# A nanobody against a Deinococci nucleotidyltransferase domain-containing protein

The nanobody covered a largely helical surface on a nucleotidyltransferase domain-containing protein from Deinococci, where exposed proline, leucine and tyrosine side chains lay beside a strand carrying charged residues.

Target sequence: MSRARAREREALIREASAYAERLRRELPGAQVFLYGSVARGDWNLHSDIDLLVVGDLPAEPLARSALLYRFVQGHEEPKGLTHDEFGKLKHQGKLWYLAGALEL

Starting nanobody, numbered sequentially along the chain: EVQLQASGGGFVQPGGSLRLSCAASGSTGNFDAVGWFRQAPGKEREFVSAISLGSEIYSYYADSVKGRFTISRDNSKNTVYLQMNSLRAEDTATYYCAPGIEDSLGNFRFYWGQGTQVTVSS

The two are predicted to dock like this:
Amino acid sequence: MSRARAREREALIREASAYAERLRRELPGAQVFLYGSVARGDWNLHSDIDLLVVGDLPAEPLARSALLYRFVQGHEEPKGLTHDEFGKLKHQGKLWYLAGALEL
Amino acid sequence: EVQLQASGGGFVQPGGSLRLSCAASGSTGNFDAVGWFRQAPGKEREFVSAISLGSEIYSYYADSVKGRFTISRDNSKNTVYLQMNSLRAEDTATYYCAPGIEDSLGNFRFYWGQGTQVTVSS
């Protein structure tokens, strides 16, 4: 990885971490995972910053997404699961896309 | 293919009002919500408001616009509106309406297109 590309990845991770800090001010104890192309190292200029938020989130889908998008200021693309949903999907082996994810 | 067009932007003095429109040229059955986002020069894009398109109406607002902006829909015209009152200089931005598609995990992803300029200046 070139020096310039390494600095770009660090900037994207800082953007992701800043999202997590803004969100945790309202949702203390939420877990935030950076996954997708930024976490893998194969992003391009059109890539999103893929984030999974696990926490005390509304059950209603639009309310959940509206809450998560309140903290977006850049290229973040958040998804959310409650703790129960996360546990069930993890047990079912349905969180394969988090392989190599960074907990923020 | 559904295309959403934001319109109704313009120049307004502080304290004024504007109504933005977001019209679909195709079937609204291809998306589950509409969101409004905005981006000021040199800043990142931020969420403004969202409304559901199903039989029950749900609407949500960013804290910075609560009490000043109202999102609404007219399904007979396939149009979503954002009524912006008590406008401030910090509301100056390009405003985007974006279809929202619900995934199987109950999360919405929004897709932005062309925006409309709102300028609030004395």

At the outset, the binder's CDR3 loop reached both helix and strand, while framework residues lay along the helix. All structures and binding outcomes here came from computation, and none from experiment. Each mutant was compared with the parent sequence, the best design up to that point.

## 1. E102D/G106L/F110L

The predicted verdict on E102D/G106L/F110L was strongly detrimental. In the parent's CDR3, E102 rested on target P61, G106 grazed target P61, R64 and S65, and F110 lay against target Y69. The mutant could not be placed reliably. Losing the aromatic pairing may have hurt, but the changes were not separated.

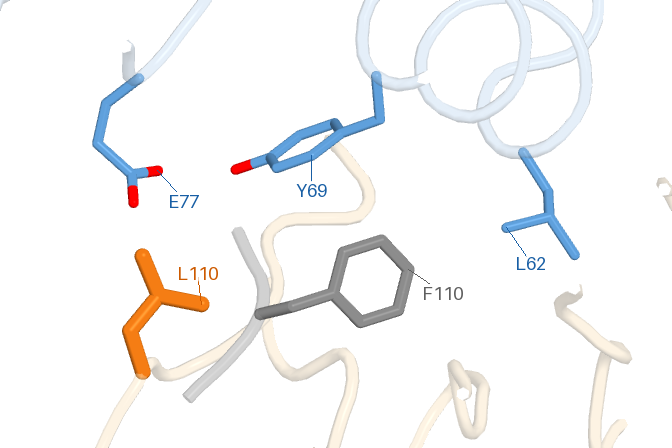
F110L laid onto the earlier pose near target L62, Y69 and E77, with the old side chain gray, the new one orange and target residues blue. Only one of the repeated predictions is pictured each time, with dashes for its possible hydrogen bonds; the description keeps to bonds found in a majority of the models.

## 2. E102D/F108D

Once E102D/F108D was in the sequence, predicted affinity was far lower. Binder F108 had covered target P61 and L62, its backbone hydrogen-bonded to target S65. No dependable complex emerged. Burying a carboxylate on that nonpolar patch was plausibly costly, although shortening E102 could also have contributed.

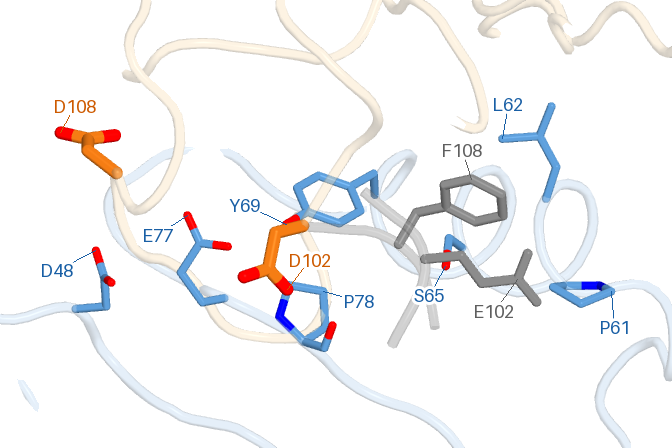
F108D and E102D laid onto the earlier pose, with target residues including P61, L62 and S65.

## 3. E102F

E102F rendered the binder less potent in prediction. The glutamate had leaned on target P61, and with phenylalanine the binding mode became uncertain. Aromatic rings often suit proline, but this one may have been too bulky or nonpolar for its place in the loop.

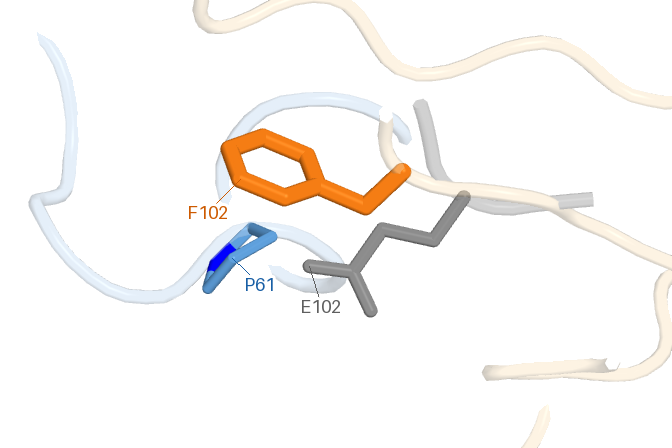
E102F beside target P61.

## 4. N107L

The N107L mutant was computed to be highly detrimental. In CDR3, N107 had fitted against target strand residues K79 and G80 and hydrogen-bonded to the G80 backbone. Leucine is similar in size but cannot make that side-chain bond, which probably explained why no convincing pose remained.

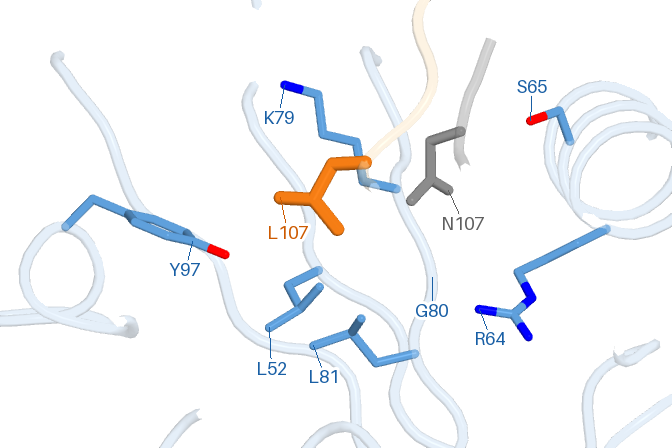
N107L among target residues including K79, G80 and L81.

## 5. A33L/V34A/G106K

With A33L/V34A/G106K in place, modelled affinity was much higher, and this became the parent sequence. In CDR1, L33 touched target L62 as alanine had, and position 34 still made no steady contact. K106 in CDR3 only brushed target P61 and R64.

The framework contacts shifted. Target R70 gained packing and a salt bridge with binder E44, plus a backbone hydrogen bond with binder R45. Meanwhile, binder F37, E44 and F47 lost their packing on target Y69, Q73 and R70, respectively. This resettling may have supplied the gain, which could not be assigned to any single change.

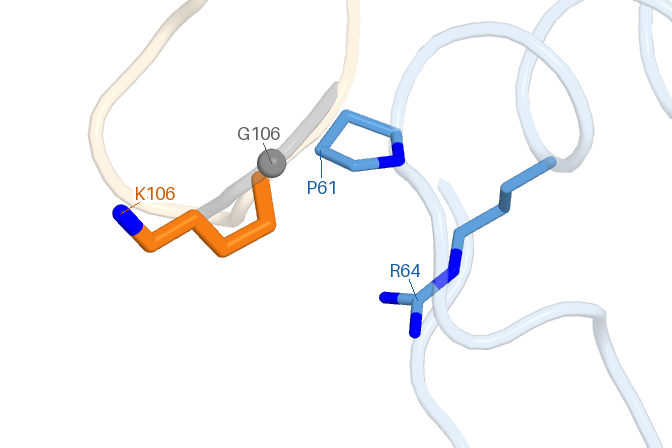
G106K beside target P61 and R64.

## 6. F108I

F108I made the binder more potent by computation and was carried forward. Isoleucine kept the packing on target P61 and L62 and the backbone hydrogen bond to target S65. Binder L105 settled against target L89, while binder L33 eased off target L62. The smaller, branched hydrophobe perhaps fitted the helix better, though its contact partners were unchanged.

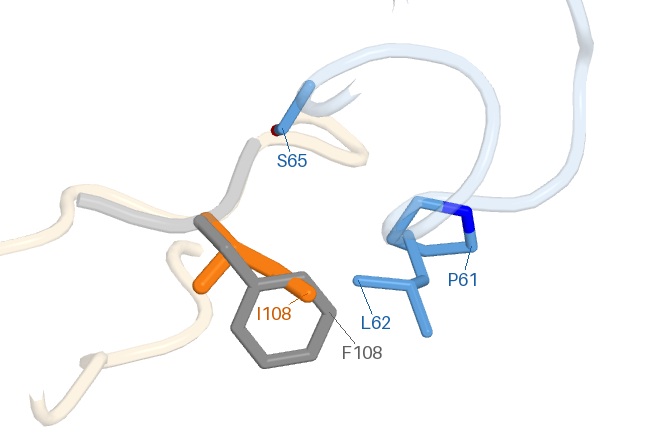
F108I with target P61, L62 and S65.

## 7. F110I

For F110I, the computed verdict was severely detrimental. In the parent sequence, F110 lay against target L62 and Y69, with a hydrogen bond from its backbone to Y69. The mutant had no trustworthy placement. Unlike position 108, this site seemed to need the reach and flat face of a ring.

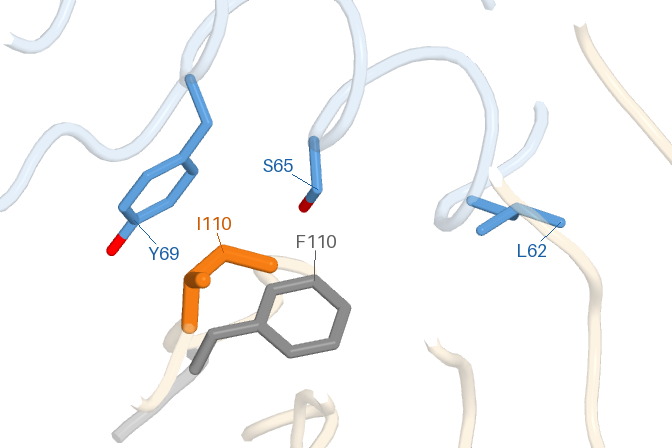
F110I with target L62, S65 and Y69.

## 8. R109Y/F110V

After R109Y/F110V was introduced, expected affinity fell steeply. R109 in CDR3 had formed salt bridges with target D48 and E77, which neutral tyrosine could not replace, and valine removed the ring beside target Y69. Either loss might have accounted for the unresolved complex.

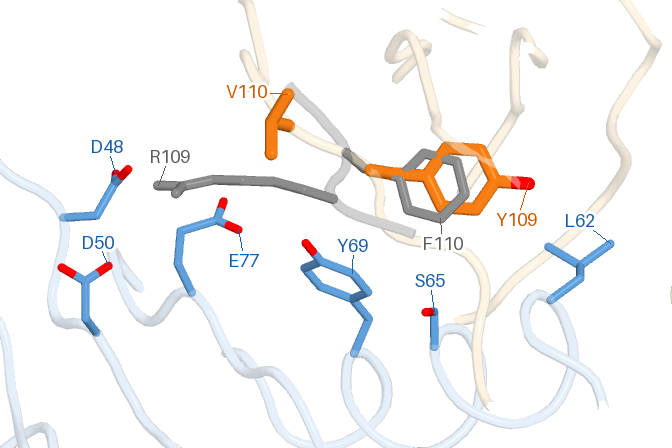
F110V and R109Y laid onto the earlier pose, with target residues including D48, Y69 and E77.

## 9. D103A/L105K/I108P

D103A/L105K/I108P left the binder far less potent in the model. Binder D103 had paired with target K79, L105 had touched target L89, and the I108 backbone had bonded to target S65. No reliable pose was found. Alanine removed a complementary charge, lysine put a charge at a nonpolar contact, and proline, which lacks a backbone NH, may have distorted the loop.

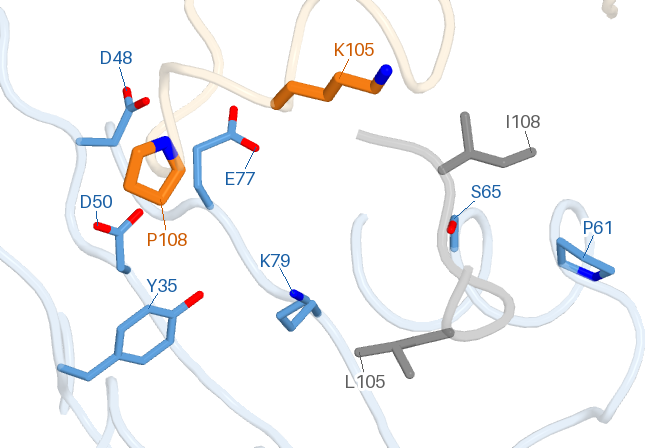
I108P and L105K laid onto the earlier pose, with target residues including P61, S65 and K79.

## 10. E102S/L105I/R109K

The E102S/L105I/R109K mutant was predicted to be very detrimental. Binder E102 and L105 had met target P61 and L89, respectively, and R109 had bridged target D48 and E77. The new contacts could not be established. Lysine kept the charge but may have spanned two carboxylates less well than arginine's broad guanidinium, an idea the accompanying changes left unproven.

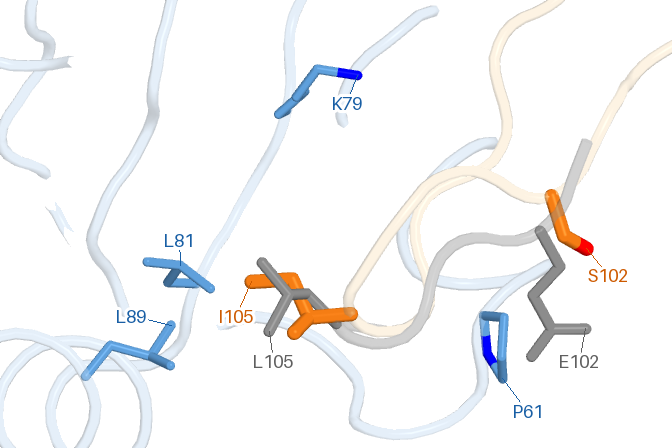
L105I and E102S with target P61, K79, L81 and L89.

## 11. D103E/I108F/F110I

Once the sequence carried D103E/I108F/F110I, computed affinity was far lower. The changes lengthened the acid paired with target K79, reversed the gain from mutant 6, and removed the ring at target Y69. The complex was poorly defined, and F110I alone had already been enough for such a result.

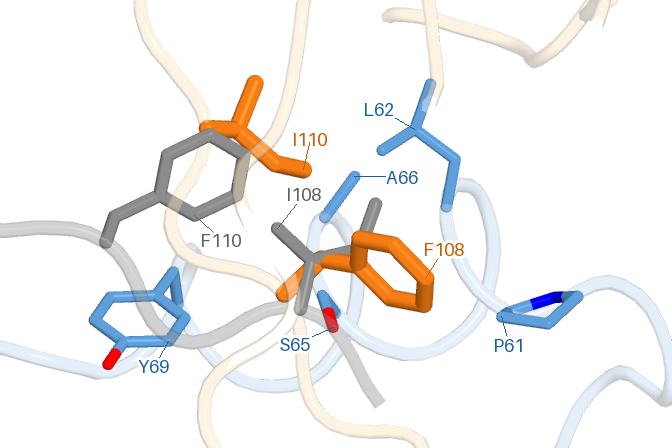
I108F and F110I with target residues including P61, L62 and Y69.

## 12. K106P/N107L/R109Y

K106P/N107L/R109Y sharply reduced the binder's predicted potency. In the current parent sequence, K106 formed a salt bridge with target E85, N107 bonded to the target G80 backbone, and R109 engaged target D48 and E77. The replacements lacked the charges and amide for those interactions, a likely reason that no credible pose appeared.

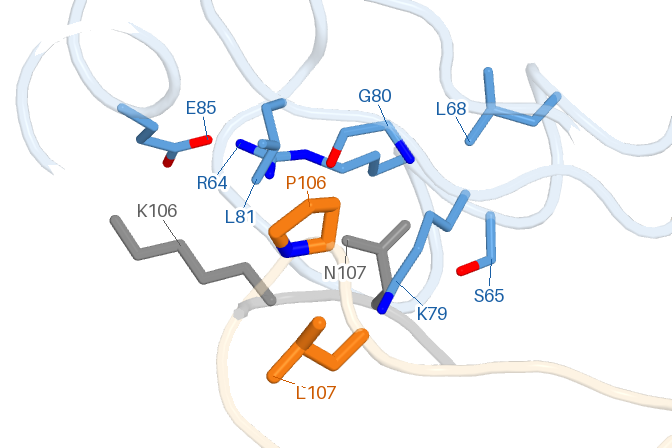
N107L and K106P laid onto the earlier pose, with target residues including K79, G80 and E85.

## 13. A50G/N107W/F110L

The modelled verdict on A50G/N107W/F110L was heavily detrimental. A50 in CDR2 had only skimmed target L62, whereas N107 and F110 had held the target strand and helix. The mutant's placement was uncertain. As with earlier changes at 107 and 110, losing the small amide and the ring seemed the likelier causes.

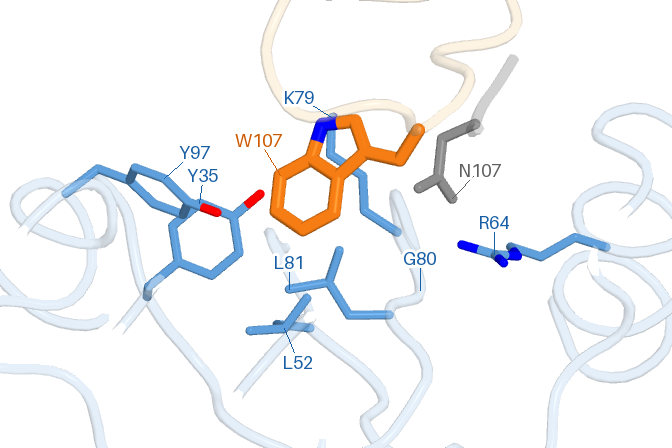
N107W among target residues including K79, G80 and L81.

## 14. E56D

With E56D in the sequence, predicted affinity was essentially unchanged, and the parent was retained. Neither acid at this CDR2 position made a lasting target contact, so side-chain length apparently mattered little.

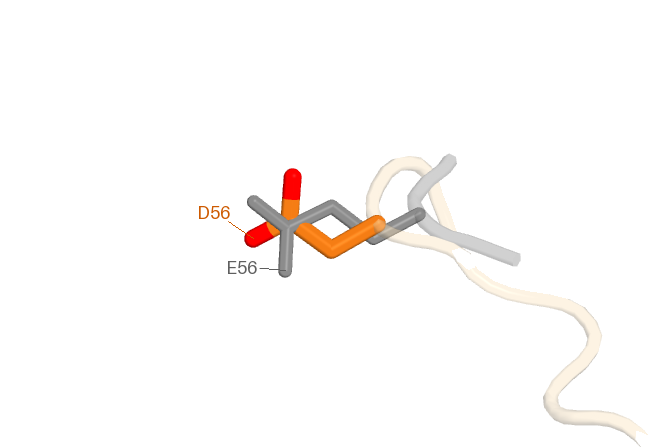
E56D, with no target residue near enough to draw.

## 15. L33W/A50R

L33W/A50R rendered the binder much less potent in prediction. Binder L33 and A50 had both sat at the edge of target L62. The mutant gave no settled complex, possibly because two large side chains, one charged, crowded that nonpolar spot.

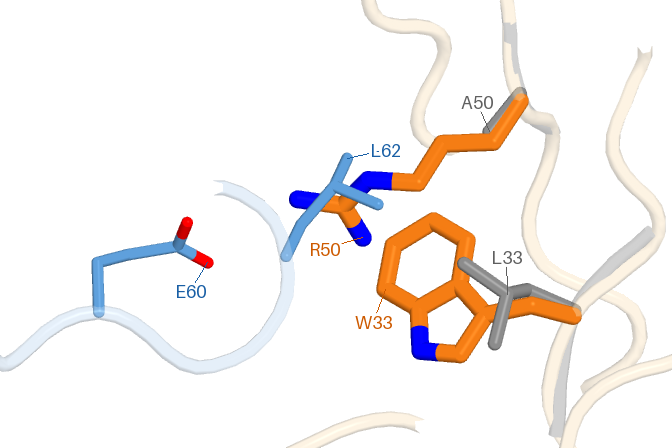
L33W and A50R laid onto the earlier pose near target E60 and L62.

## 16. Y58V/L105G

The Y58V/L105G mutant was computed to be beneficial, and both changes were kept. Position 58 in CDR2 had no steady contact in either parent or mutant. L105 had rested on target L89, whereas G105 lightly touched target P61. Binder K106 gained packing on target E85, and binder E102 lost its packing on target P61. Glycine may have let CDR3 turn more comfortably, but its effect was not isolated from Y58V.

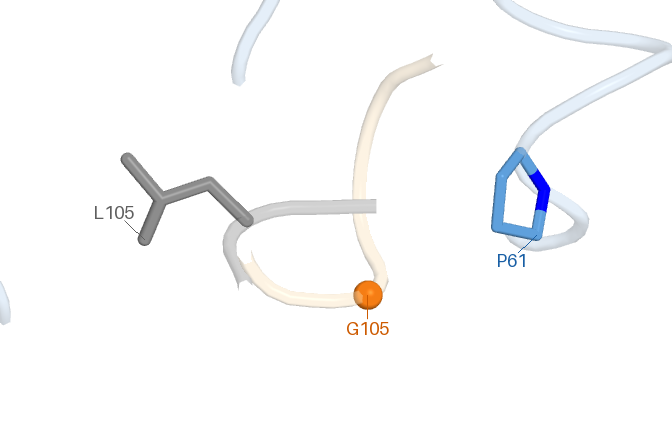
L105G near target P61, with the old binder laid onto the new pose.

## The resulting design

The best design was mutant 16, carrying A33L/V34A/Y58V/L105G/G106K/F108I. It was predicted to bind far better than the starting nanobody, with a confidently modelled interface.

Final sequence: EVQLQASGGGFVQPGGSLRLSCAASGSTGNFDLAGWFRQAPGKEREFVSAISLGSEIVSYYADSVKGRFTISRDNSKNTVYLQMNSLRAEDTATYYCAPGIEDSGKNIRFYWGQGTQVTVSS

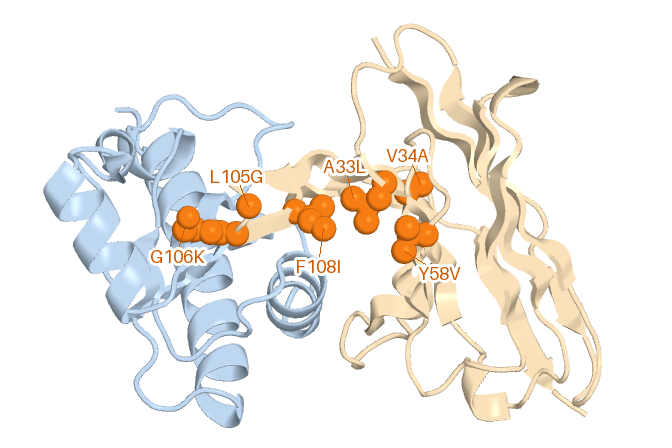
The whole final complex, with the target pale blue, the binder pale orange and side chains that differ from the start as orange spheres.

## What the target wants from a binder

The predictions favored an interface carried by CDR3 positions 107 to 110: a small amide at 107 for the target G80 backbone, a branched hydrophobe at 108 over target P61 and L62, arginine at 109 for target D48 and E77, and an aromatic ring at 110 against target L62 and Y69. Single changes supported the choices at 107, 108 and 110. Support for R109, an acid at 103 facing target K79, glycine at 105 and lysine at 106 near target E85 came only from contacts and combined changes.

The framework completed the modelled interface, although it was never varied. Binder F47 and Y60 covered target L62, binder W112 met target Y69, and binder Q39, E44 and R45 made polar contacts around target R70 and V72.

The predictions disfavored a hydrophobe at binder position 107, an aliphatic residue at 110 and phenylalanine at 102. With less certainty, they also argued against aspartate or proline at 108, replacing R109, and adding large side chains at 33 and 50 together.